# Mutations in a nanobody designed against Sphingomonas 5-formyltetrahydrofolate cyclo-ligase

Target sequence: MAVPSPPAPDKSALRAAARAARAALGESRPVIAPRPELLSLLAPGLTIATYAPMGGEADPAPLASAAVAAGCALALPHVIDRPTPIRFLRWREDDALVAGPFGLQQPVDHMEEVAPDLILTPLVAFDRTLARLGQGAGHYDRAFARYPAAHRIGVAFCVQEVDRLPTDPWDMPLHAIITEREWITA

Starting nanobody (VHH, 124 residues): DVQLVESGGGLVQPGGSLRLSCAYSGSSIVDLETDWYRQAPGKERELVAGIGRSRIRGADSTNYADSVKGRFTISRDSAKNTVYLQMNSLKPEDTAVYYCNAFRTVRGRVLYYWGQGTQVTVSS

The two are predicted to dock like this:
């Protein structure tokens, strides 16, 4: 009699484990420095969507600064509510942010809406197939659907890697992941 | 001025196929991201598929709603300045008015352009 295969890991359990691994870094969180592979994608006139890190998310600020030095413009996500698709608003590194839904910090709502060429993407967990597991609200999944031409870069600590994430056929994987130790591509 | 004209809608049996076209005038489609949306009676408009040129990869990227992936294909023909939505294995749930939408950034602002819509009816 065949033994049934074990079920795939639950996304909730994977989020909990990855958040715990990230929390264990404590005050020793490494800097995610721009790597040559990222720098090679940057050019004047591109718009790079970055994010304001929440909780234990890896801080993309060094990557955003490198983009500005390369002549790129920055944008941040702007969320109205769960069903409304996220948009990206023009943002400069010194611009003030306002509180938004779900604990987000975001640009004031009258800033210019832009279409990003590259999206720096926060995540809870990732695997070597470039799958990502987010917070569960689906905002970046909807952003990827809205801006399919944008290049999608996950920003993470190496401890957030898992062996295999459950995926659906309709998930849009990342194009690359940058950690404090490596640049991961397919 | 950018204008979009949809065509190709109609009545079709379940399991059948249709191809929708979104023809552009006033601009080249290579400078625009194009989406297909649909709206069934009494429902909110939903994204179906999108296509745009990645300035980083130098190639088209596409995306599909979960409900249509594997059945619908978005493509474009730059010579004809037209975006297509090939719809296969149609289901009654696909009945809706289909709209094409395009956008681009001009001086940092996103400009949106909408077509008038084309009806697709999938009926036994």
């Amino acid at each position: 009699m065949a033994v049934p295969s074990p079920p795939a890991p639950d996304k909730s359990a994977l989020r909990a484990a990855a958040r715990a691994a990230r929390a264990a870094l404590g005050e020793s969180r490494p800097v995610i420095a721009p790597r040559p592979e990222l720098l090679s994608l940057l050019a004047p006139g591109l718009t790079i969507a970055t994010y304001a890190p929440m909780g234990g998310e890896a801080d993309p600020a060094p990557l955003a600064s490198a983009a500005v030095a390369a002549g790129c413009a920055l944008a941040l996500p702007h969320v109205i509510d769960r069903p409304t698709p996220i948009r990206f608003l023009r943002w400069r590194e010194d611009d003030a942010l306002v509180a938004g839904p779900f604990g987000l910090q975001q640009p004031v709502d009258h800033m210019e809406e832009v279409a990003p060429d590259l999206i720096l993407t926060p995540l809870v967990a990732f695997d070597r197939t470039l799958a990502r597991l987010g917070q569960g609200a689906g905002h970046y999944d909807r952003a990827f659907a809205r801006y399919p031409a944008a290049h999608r870069i996950g920003v993470a600590f190496c401890v957030q890697e898992v062996d295999r994430l459950p995926t659906d056929p309709w998930d849009m994987p990342l194009h690359a992941i940058i950690t404090e130790r490596e640049w991961i591509t397919a | 001025d950018v204008q979009l004209v949809e065509s190709g809608g109609g009545l079709v049996q379940p399991g059948g196929s249709l191809r929708l076209s979104c023809a552009y005038s006033g601009s080249s489609i290579v400078d625009l991201e194009t989406d297909w949306y649909r709206q069934a009676p009494g429902k909110e408009r939903e994204l179906v598929a999108g296509i745009g040129r990645s300035r980083i990869r130098g190639a088209d990227s596409t995306n599909y709603a979960d409900s249509v992936k594997g059945r619908f294909t978005i493509s474009r023909d730059s010579a004809k300045n037209t975006v297509y939505l090939q719809m296969n294995s149609l289901k009654p749930e696909d009945t809706a008015v289909y709209y094409c939408n395009a956008f681009r950034t001009v001086r940092g602002r996103v400009l949106y352009y909408w077509g008038q819509g084309t009806q697709v009816t999938v009926s036994s």

The site on the cyclo-ligase includes helix residues Phe144 to Arg146, the loop from Tyr147 to Ala149 and a second loop from Glu112 to Asp117, together with Leu41, Leu46, Leu118, His151, Arg152 and Met172. All structures and outcomes here are computed, not measured. Numbering is sequential along each chain rather than by an antibody scheme, and every mutation is in the binder.

Round 1. All told, the variant with Thr105 to Val and Arg109 to Lys is predicted to bind more weakly than the starting design. These CDR3 mutations replace a hydroxyl with a methyl group and exchange one positive side chain for another. Neither design can be placed reliably on the target, so contacts offer no explanation.

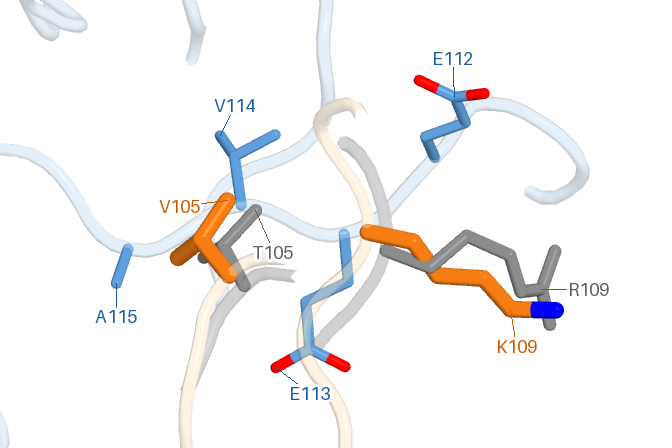
Thr105 to Val and Arg109 to Lys, with old side chains gray, new ones orange and target Glu112 to Ala115 blue. In every panel, a dashed line is a polar contact in that particular model; a bond that most other predictions lack is treated as absent in the text.

Round 2. After Arg57 to Met and Gly108 to Lys, the binder is expected to bind more loosely. CDR2 loses a positive charge, while CDR3 gains one in place of a flexible glycine. The binding geometry is uncertain, and the starting design stays.

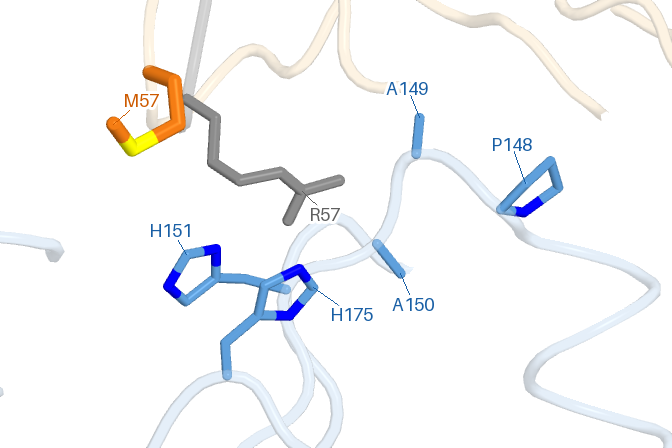
Arg57 to Met, with target Pro148 to His151 and His175.

Round 3. If Thr105 to Val alone were made, predicted binding would be compromised. The nearly equal-sized but nonpolar side chain is thus unfavorable in the starting CDR3, although no dependable structure shows why. It is not kept.

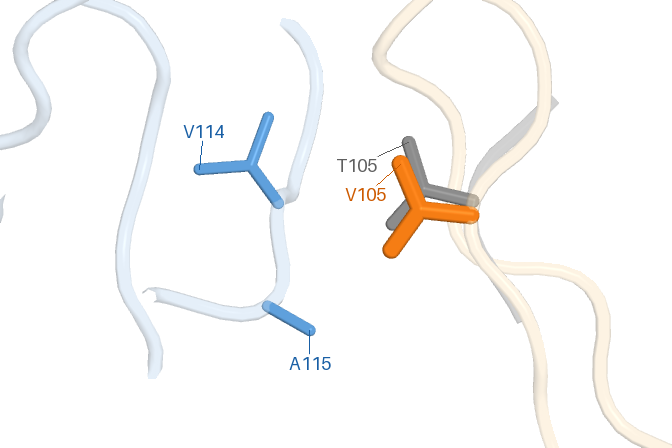
Thr105 to Val, with target Val114 and Ala115.

Round 4. Glu33 to Val and Arg55 to Thr give what is modelled as a poorer binder than the starting design. CDR1 loses a negative charge and CDR2 a positive one, both to shorter, branched residues. Their contacts cannot be assigned, and both are dropped.

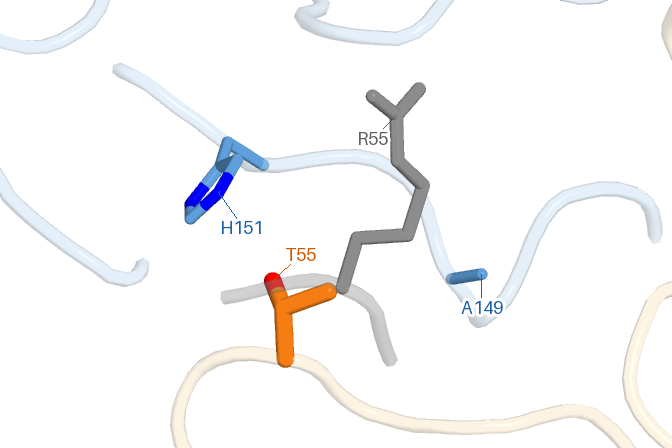
Arg55 to Thr, with target Ala149 and His151 and the old binder overlaid on the new pose.

Round 5. By the model's reckoning, the variant with Gly50 to Tyr and Ile56 to Leu is a weaker binder than the starting design. CDR2 gains a bulky ring and a differently branched aliphatic side chain, but still finds no settled position on the target.

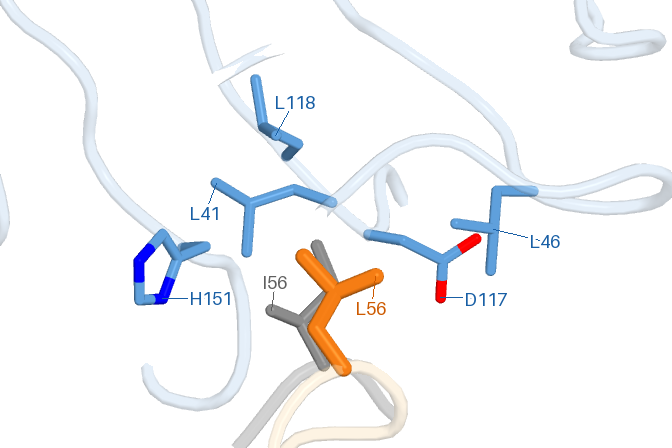
Ile56 to Leu, with target Leu41, Leu46, Asp117, Leu118 and His151.

Round 6. Gly52 to Ala with Ile56 to Phe weakens predicted binding. Both add bulk to CDR2, and alanine restricts the backbone more than glycine. The complex is too uncertain to interpret, and the starting design remains the best design so far.

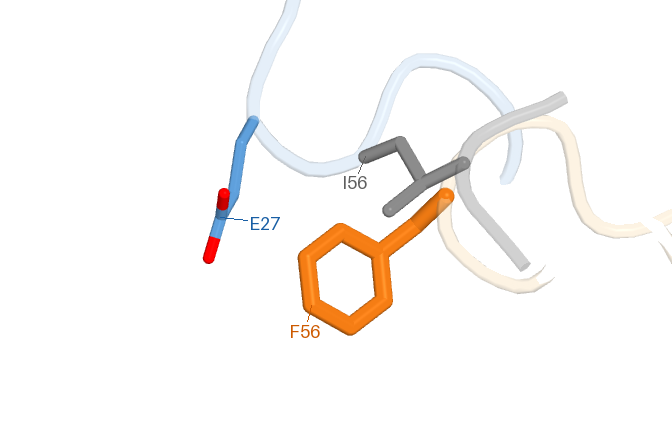
Ile56 to Phe, with target Glu27 and the old binder overlaid on the new pose.

Round 7. All told, the variant with Arg53 to Tyr and Tyr112 to Asp is predicted to bind more strongly. The binder now adopts a well-defined pose. Its Asp112, in CDR3, forms a salt bridge with target Arg146, while its Tyr53, in CDR2, only grazes target Ala149. Charge pairing is a plausible cause, but this round does not separate the mutations. Both are carried forward.

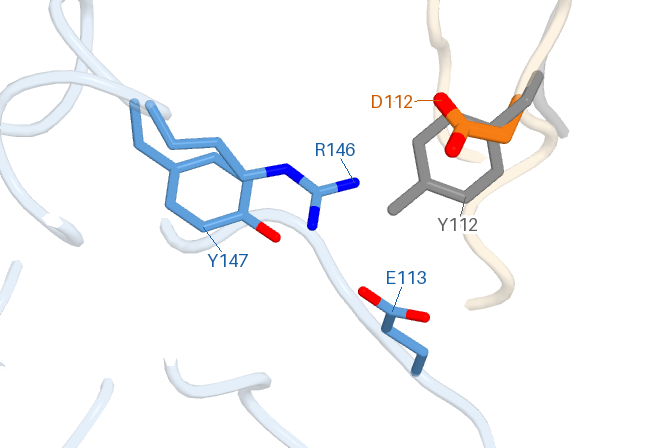
Tyr112 to Asp, with target Glu113, Arg146 and Tyr147.

Round 8. After Asp35 to Phe, the binder is expected to bind about as before. In CDR1, the aspartate only brushes target Arg146, whereas the ring rests against Arg146 and Pro148. Binder Glu33 and Thr105 also gain packing, but binder Leu47 leaves target Ala145, and binder Val110 loses its backbone hydrogen bond to target Glu113 and its contact with Val114. Gains and losses may cancel, and Asp35 stays.

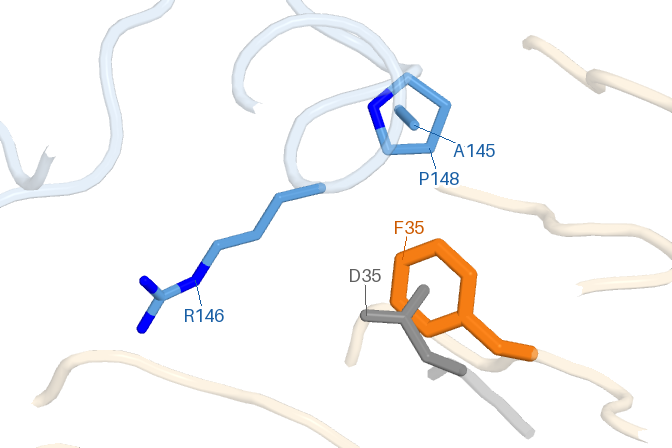
Asp35 to Phe, with target Ala145, Arg146 and Pro148.

Round 9. If Ile56 to Leu and Phe103 to Val were made, predicted binding would be severely compromised. Binder Ile56 nestles among target Leu41, Leu46, Asp117, Leu118 and His151, and Phe103 in CDR3 lies against target Tyr147. The variant has no reliable pose and is dropped. Both replacements are hydrophobic, which suggests that shape matters at one or both positions.

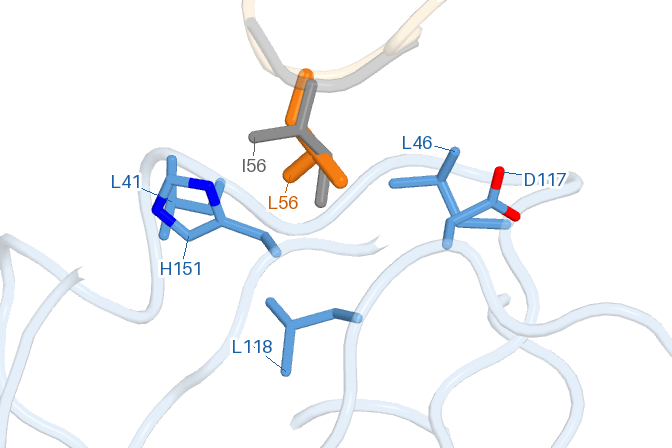
Ile56 to Leu, with target Leu41, Leu46, Asp117, Leu118 and His151.

Round 10. Arg57 to Pro and Asp112 to Tyr give a far poorer predicted binder than the best design so far. Binder Arg57 hydrogen-bonds to the target backbone at Pro148, Ala149 and Ala150, and to target His151 and His175. Proline cannot donate such bonds, and tyrosine cannot keep the salt bridge to target Arg146. Either loss could explain why the variant no longer docks convincingly.

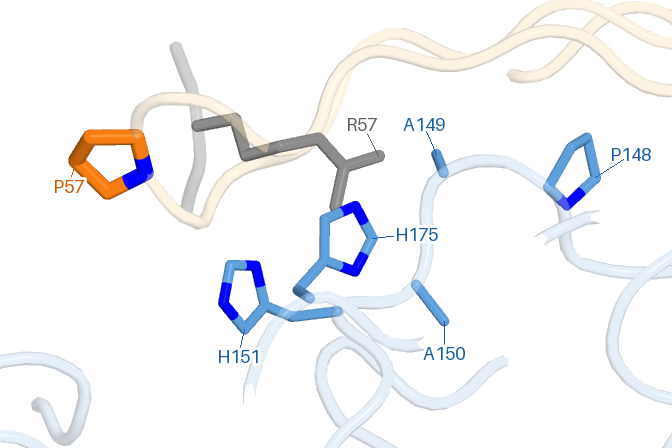
Arg57 to Pro, with target Pro148 to His151 and His175.

Round 11. By the model's reckoning, the variant with Arg57 to Leu and Gly108 to Asn is a weaker binder than the best design so far. Leucine lacks arginine's hydrogen-bonding group, and asparagine adds a side chain where CDR3 skims target Glu112 to Val114. The pose becomes uncertain, and neither mutation can be singled out.

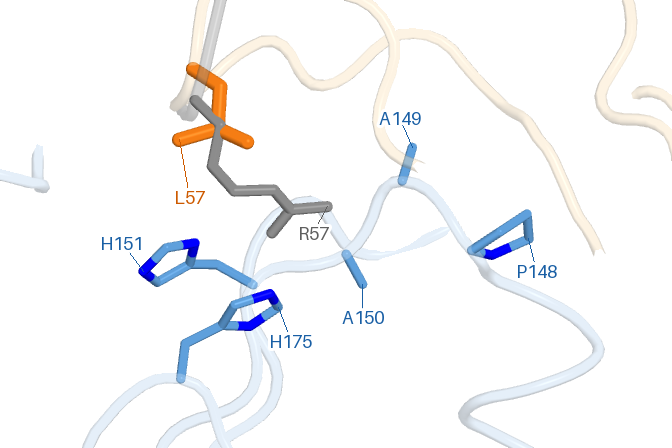
Arg57 to Leu, with target Pro148 to His151 and His175.

Round 12. Ser54 to Met with Val110 to Tyr greatly weakens predicted binding. Ser54 in CDR2 hydrogen-bonds to the backbone of target Ala149. Val110 in CDR3 pairs its backbone with that of target Glu113 and packs along Glu113 to Ala115. Larger side chains may crowd these close approaches, though the variant yields no trustworthy structure to confirm this. Neither is kept.

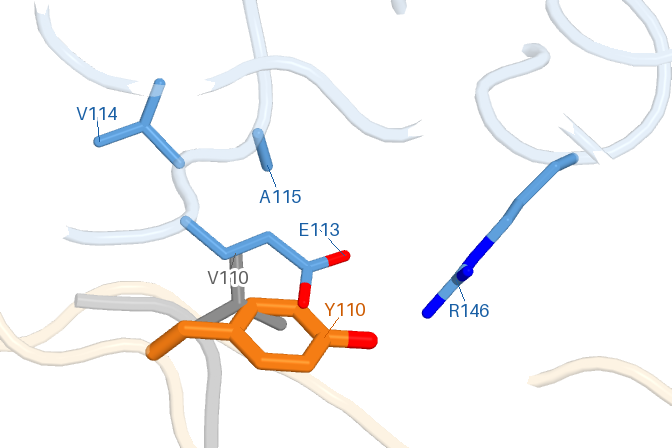
Val110 to Tyr, overlaid on the earlier design's pose, with target Glu113 to Ala115 and Arg146.

Round 13. All told, the variant with Thr105 to Val and Val110 to Gly is predicted to bind far more strongly. Binder Thr105 scarcely reaches target Ala115, but Val105 covers Glu113, Val114 and Ala115, the surface binder Val110 vacates. Gly110 still makes a backbone hydrogen bond to target Glu113. Binder Glu33, Leu47 and Ser61 gain packing against target Pro148, Met172 and Ala149, respectively, while binder Ser54 releases Ala149 and Ile56 releases His151. Since Val105 alone is unfavorable in round 3, any benefit from it probably depends on room made by Gly110, on the round 7 mutations, or on both. The pair is carried forward.

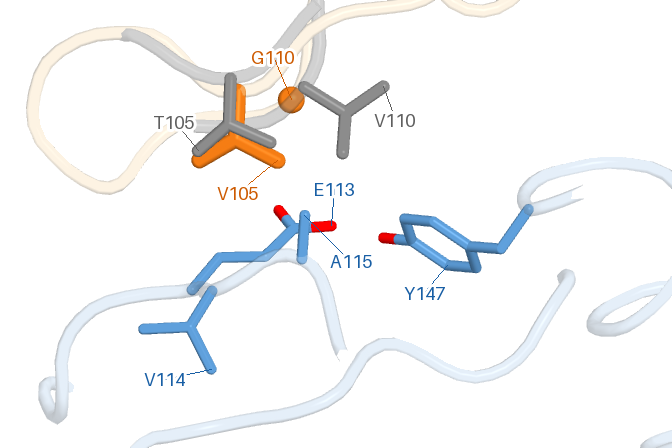
Thr105 to Val and Val110 to Gly, with target Glu113 to Ala115 and Tyr147 and the old binder overlaid on the new pose.

Round 14. After Asp112 to Met, the binder is expected to bind far more loosely. Neutral methionine cannot form the salt bridge with target Arg146, and the binder loses its defined placement. This lone mutation supports an important role for the charge pair, and Asp112 stays.

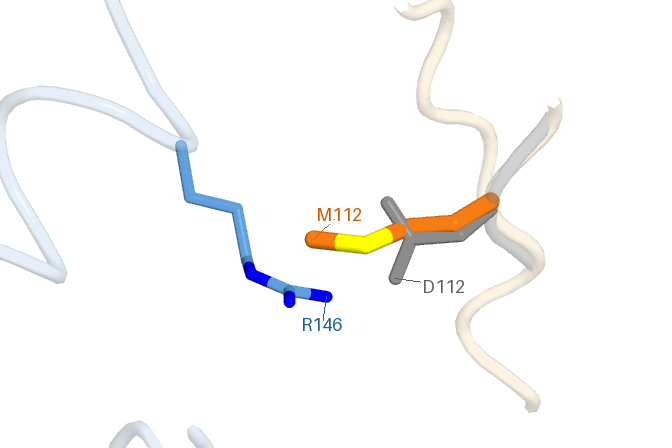
Asp112 to Met, overlaid on the earlier design's pose, with target Arg146.

Round 15. If Phe103 to Gln were made, predicted binding would fall sharply. The binder's ring lies against target Arg146 and Tyr147, both of which offer flat groups suited to an aromatic partner. Flexible, polar glutamine presumably cannot replace that packing, and no dependable pose remains. Phe103 is retained.

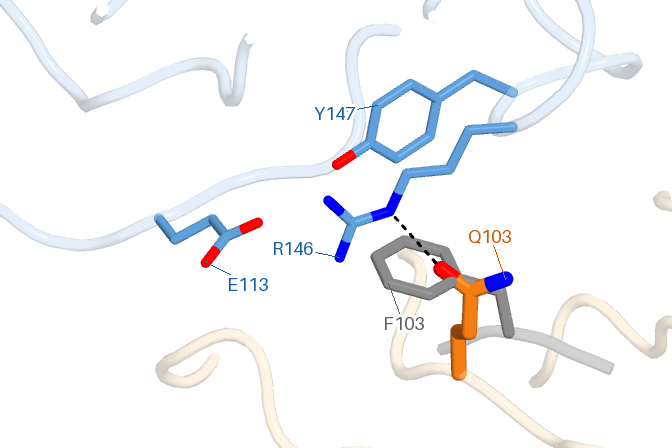
Phe103 to Gln, with target Glu113, Arg146 and Tyr147.

Round 16. Leu111 to Tyr gives a better predicted binder than the best design so far. Neither residue at this CDR3 position makes lasting contact with the target, and binder Asn63 loses a hydrogen bond to the backbone of target Pro148. The contacts do not explain the gain. Tyr111 is carried forward.

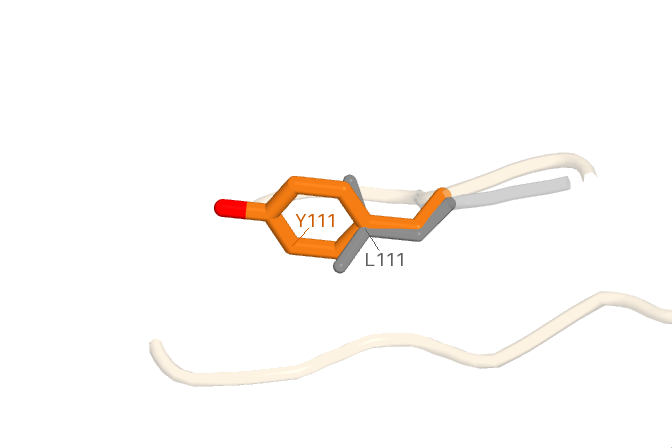
Leu111 to Tyr, with no target residue near enough to draw.

Round 17. By the model's reckoning, the variant with Glu33 to Met and Phe103 to Gln is a much weaker binder than the best design so far. The pose shifts: binder residue 33 moves from target Pro148 to Pro44 and Ala70, and Gln103 has no steady partner in place of target Arg146 and Tyr147. Binder Leu47 and Ser61 also lose their packing. Round 15 suggests that losing the ring could suffice, leaving the effect of Met33 unresolved.

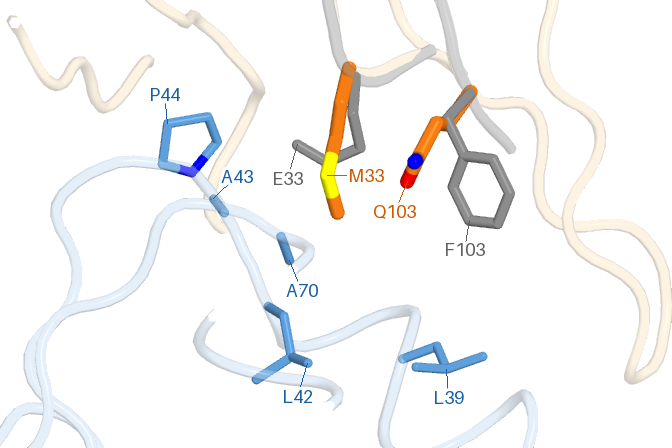
Glu33 to Met and Phe103 to Gln, with target Leu39, Leu42 to Pro44 and Ala70 and the old binder overlaid on the new pose.

Round 18. Leu32 to Tyr with Arg109 to Lys leaves predicted binding essentially unchanged. Position 32 in CDR1 has no persistent target contact either way, and both basic residues at 109 merely brush target Glu113, which may explain the tolerance. Binder Arg55 gains packing against target Asp117 without evident benefit. Neither mutation is kept.

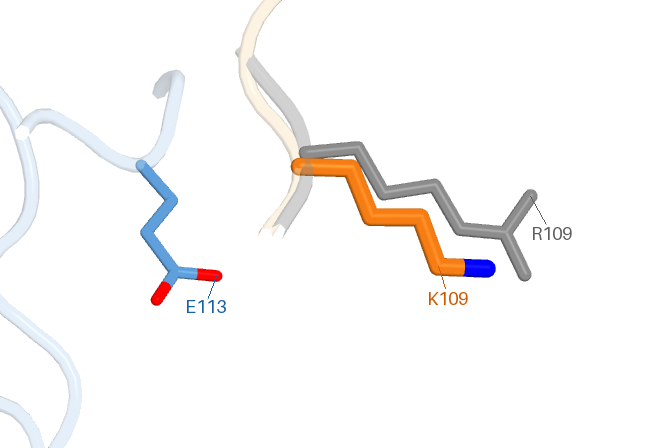
Arg109 to Lys, with target Glu113.

The best design overall comes from round 16 and carries Arg53 to Tyr, Thr105 to Val, Val110 to Gly, Leu111 to Tyr and Tyr112 to Asp. Its interface is confidently modelled, and it is predicted to bind far better than the starting design.

Final sequence: DVQLVESGGGLVQPGGSLRLSCAYSGSSIVDLETDWYRQAPGKERELVAGIGYSRIRGADSTNYADSVKGRFTISRDSAKNTVYLQMNSLKPEDTAVYYCNAFRVVRGRGYDYWGQGTQVTVSS

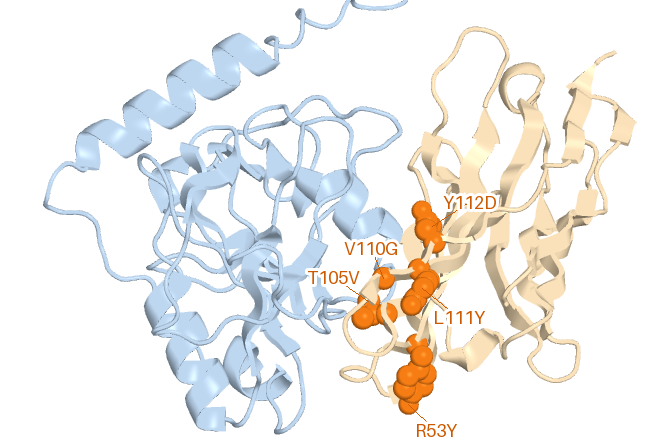
The final complex, with the target pale blue, the binder pale orange and side chains that differ from the start as orange spheres.

Against this target, the predictions favor a CDR3 with an acidic residue at 112 to pair with target Arg146 and an aromatic ring at 103 against target Arg146 and Tyr147. Single mutations support both. Along target Glu113 to Ala115, they favor a compact hydrophobic residue at binder 105 combined with glycine at 110, with binder Gly108 and Gly110 hydrogen-bonding to Glu113 through their backbones. Tyrosine is favored over leucine at binder 111 for reasons that remain unclear.

Other positions have less direct support. In CDR2, Ile56 fits against target Leu41, Leu46 and Leu118, while Arg55 forms a salt bridge with target Asp117 and a hydrogen bond to the backbone of Gly45. Binder Glu33 and framework residues Leu47, Ser61 and Asn63 together cover target Ala145, Pro148, Ala149, Arg152 and Met172.

The predictions disfavor losing the charge at binder 112 or the ring at 103. Replacing binder Ile56 or Arg57, or enlarging residues 54, 108 or 110, also warrants caution, although these are tested only in paired mutations and Arg57 is not among the final contacts.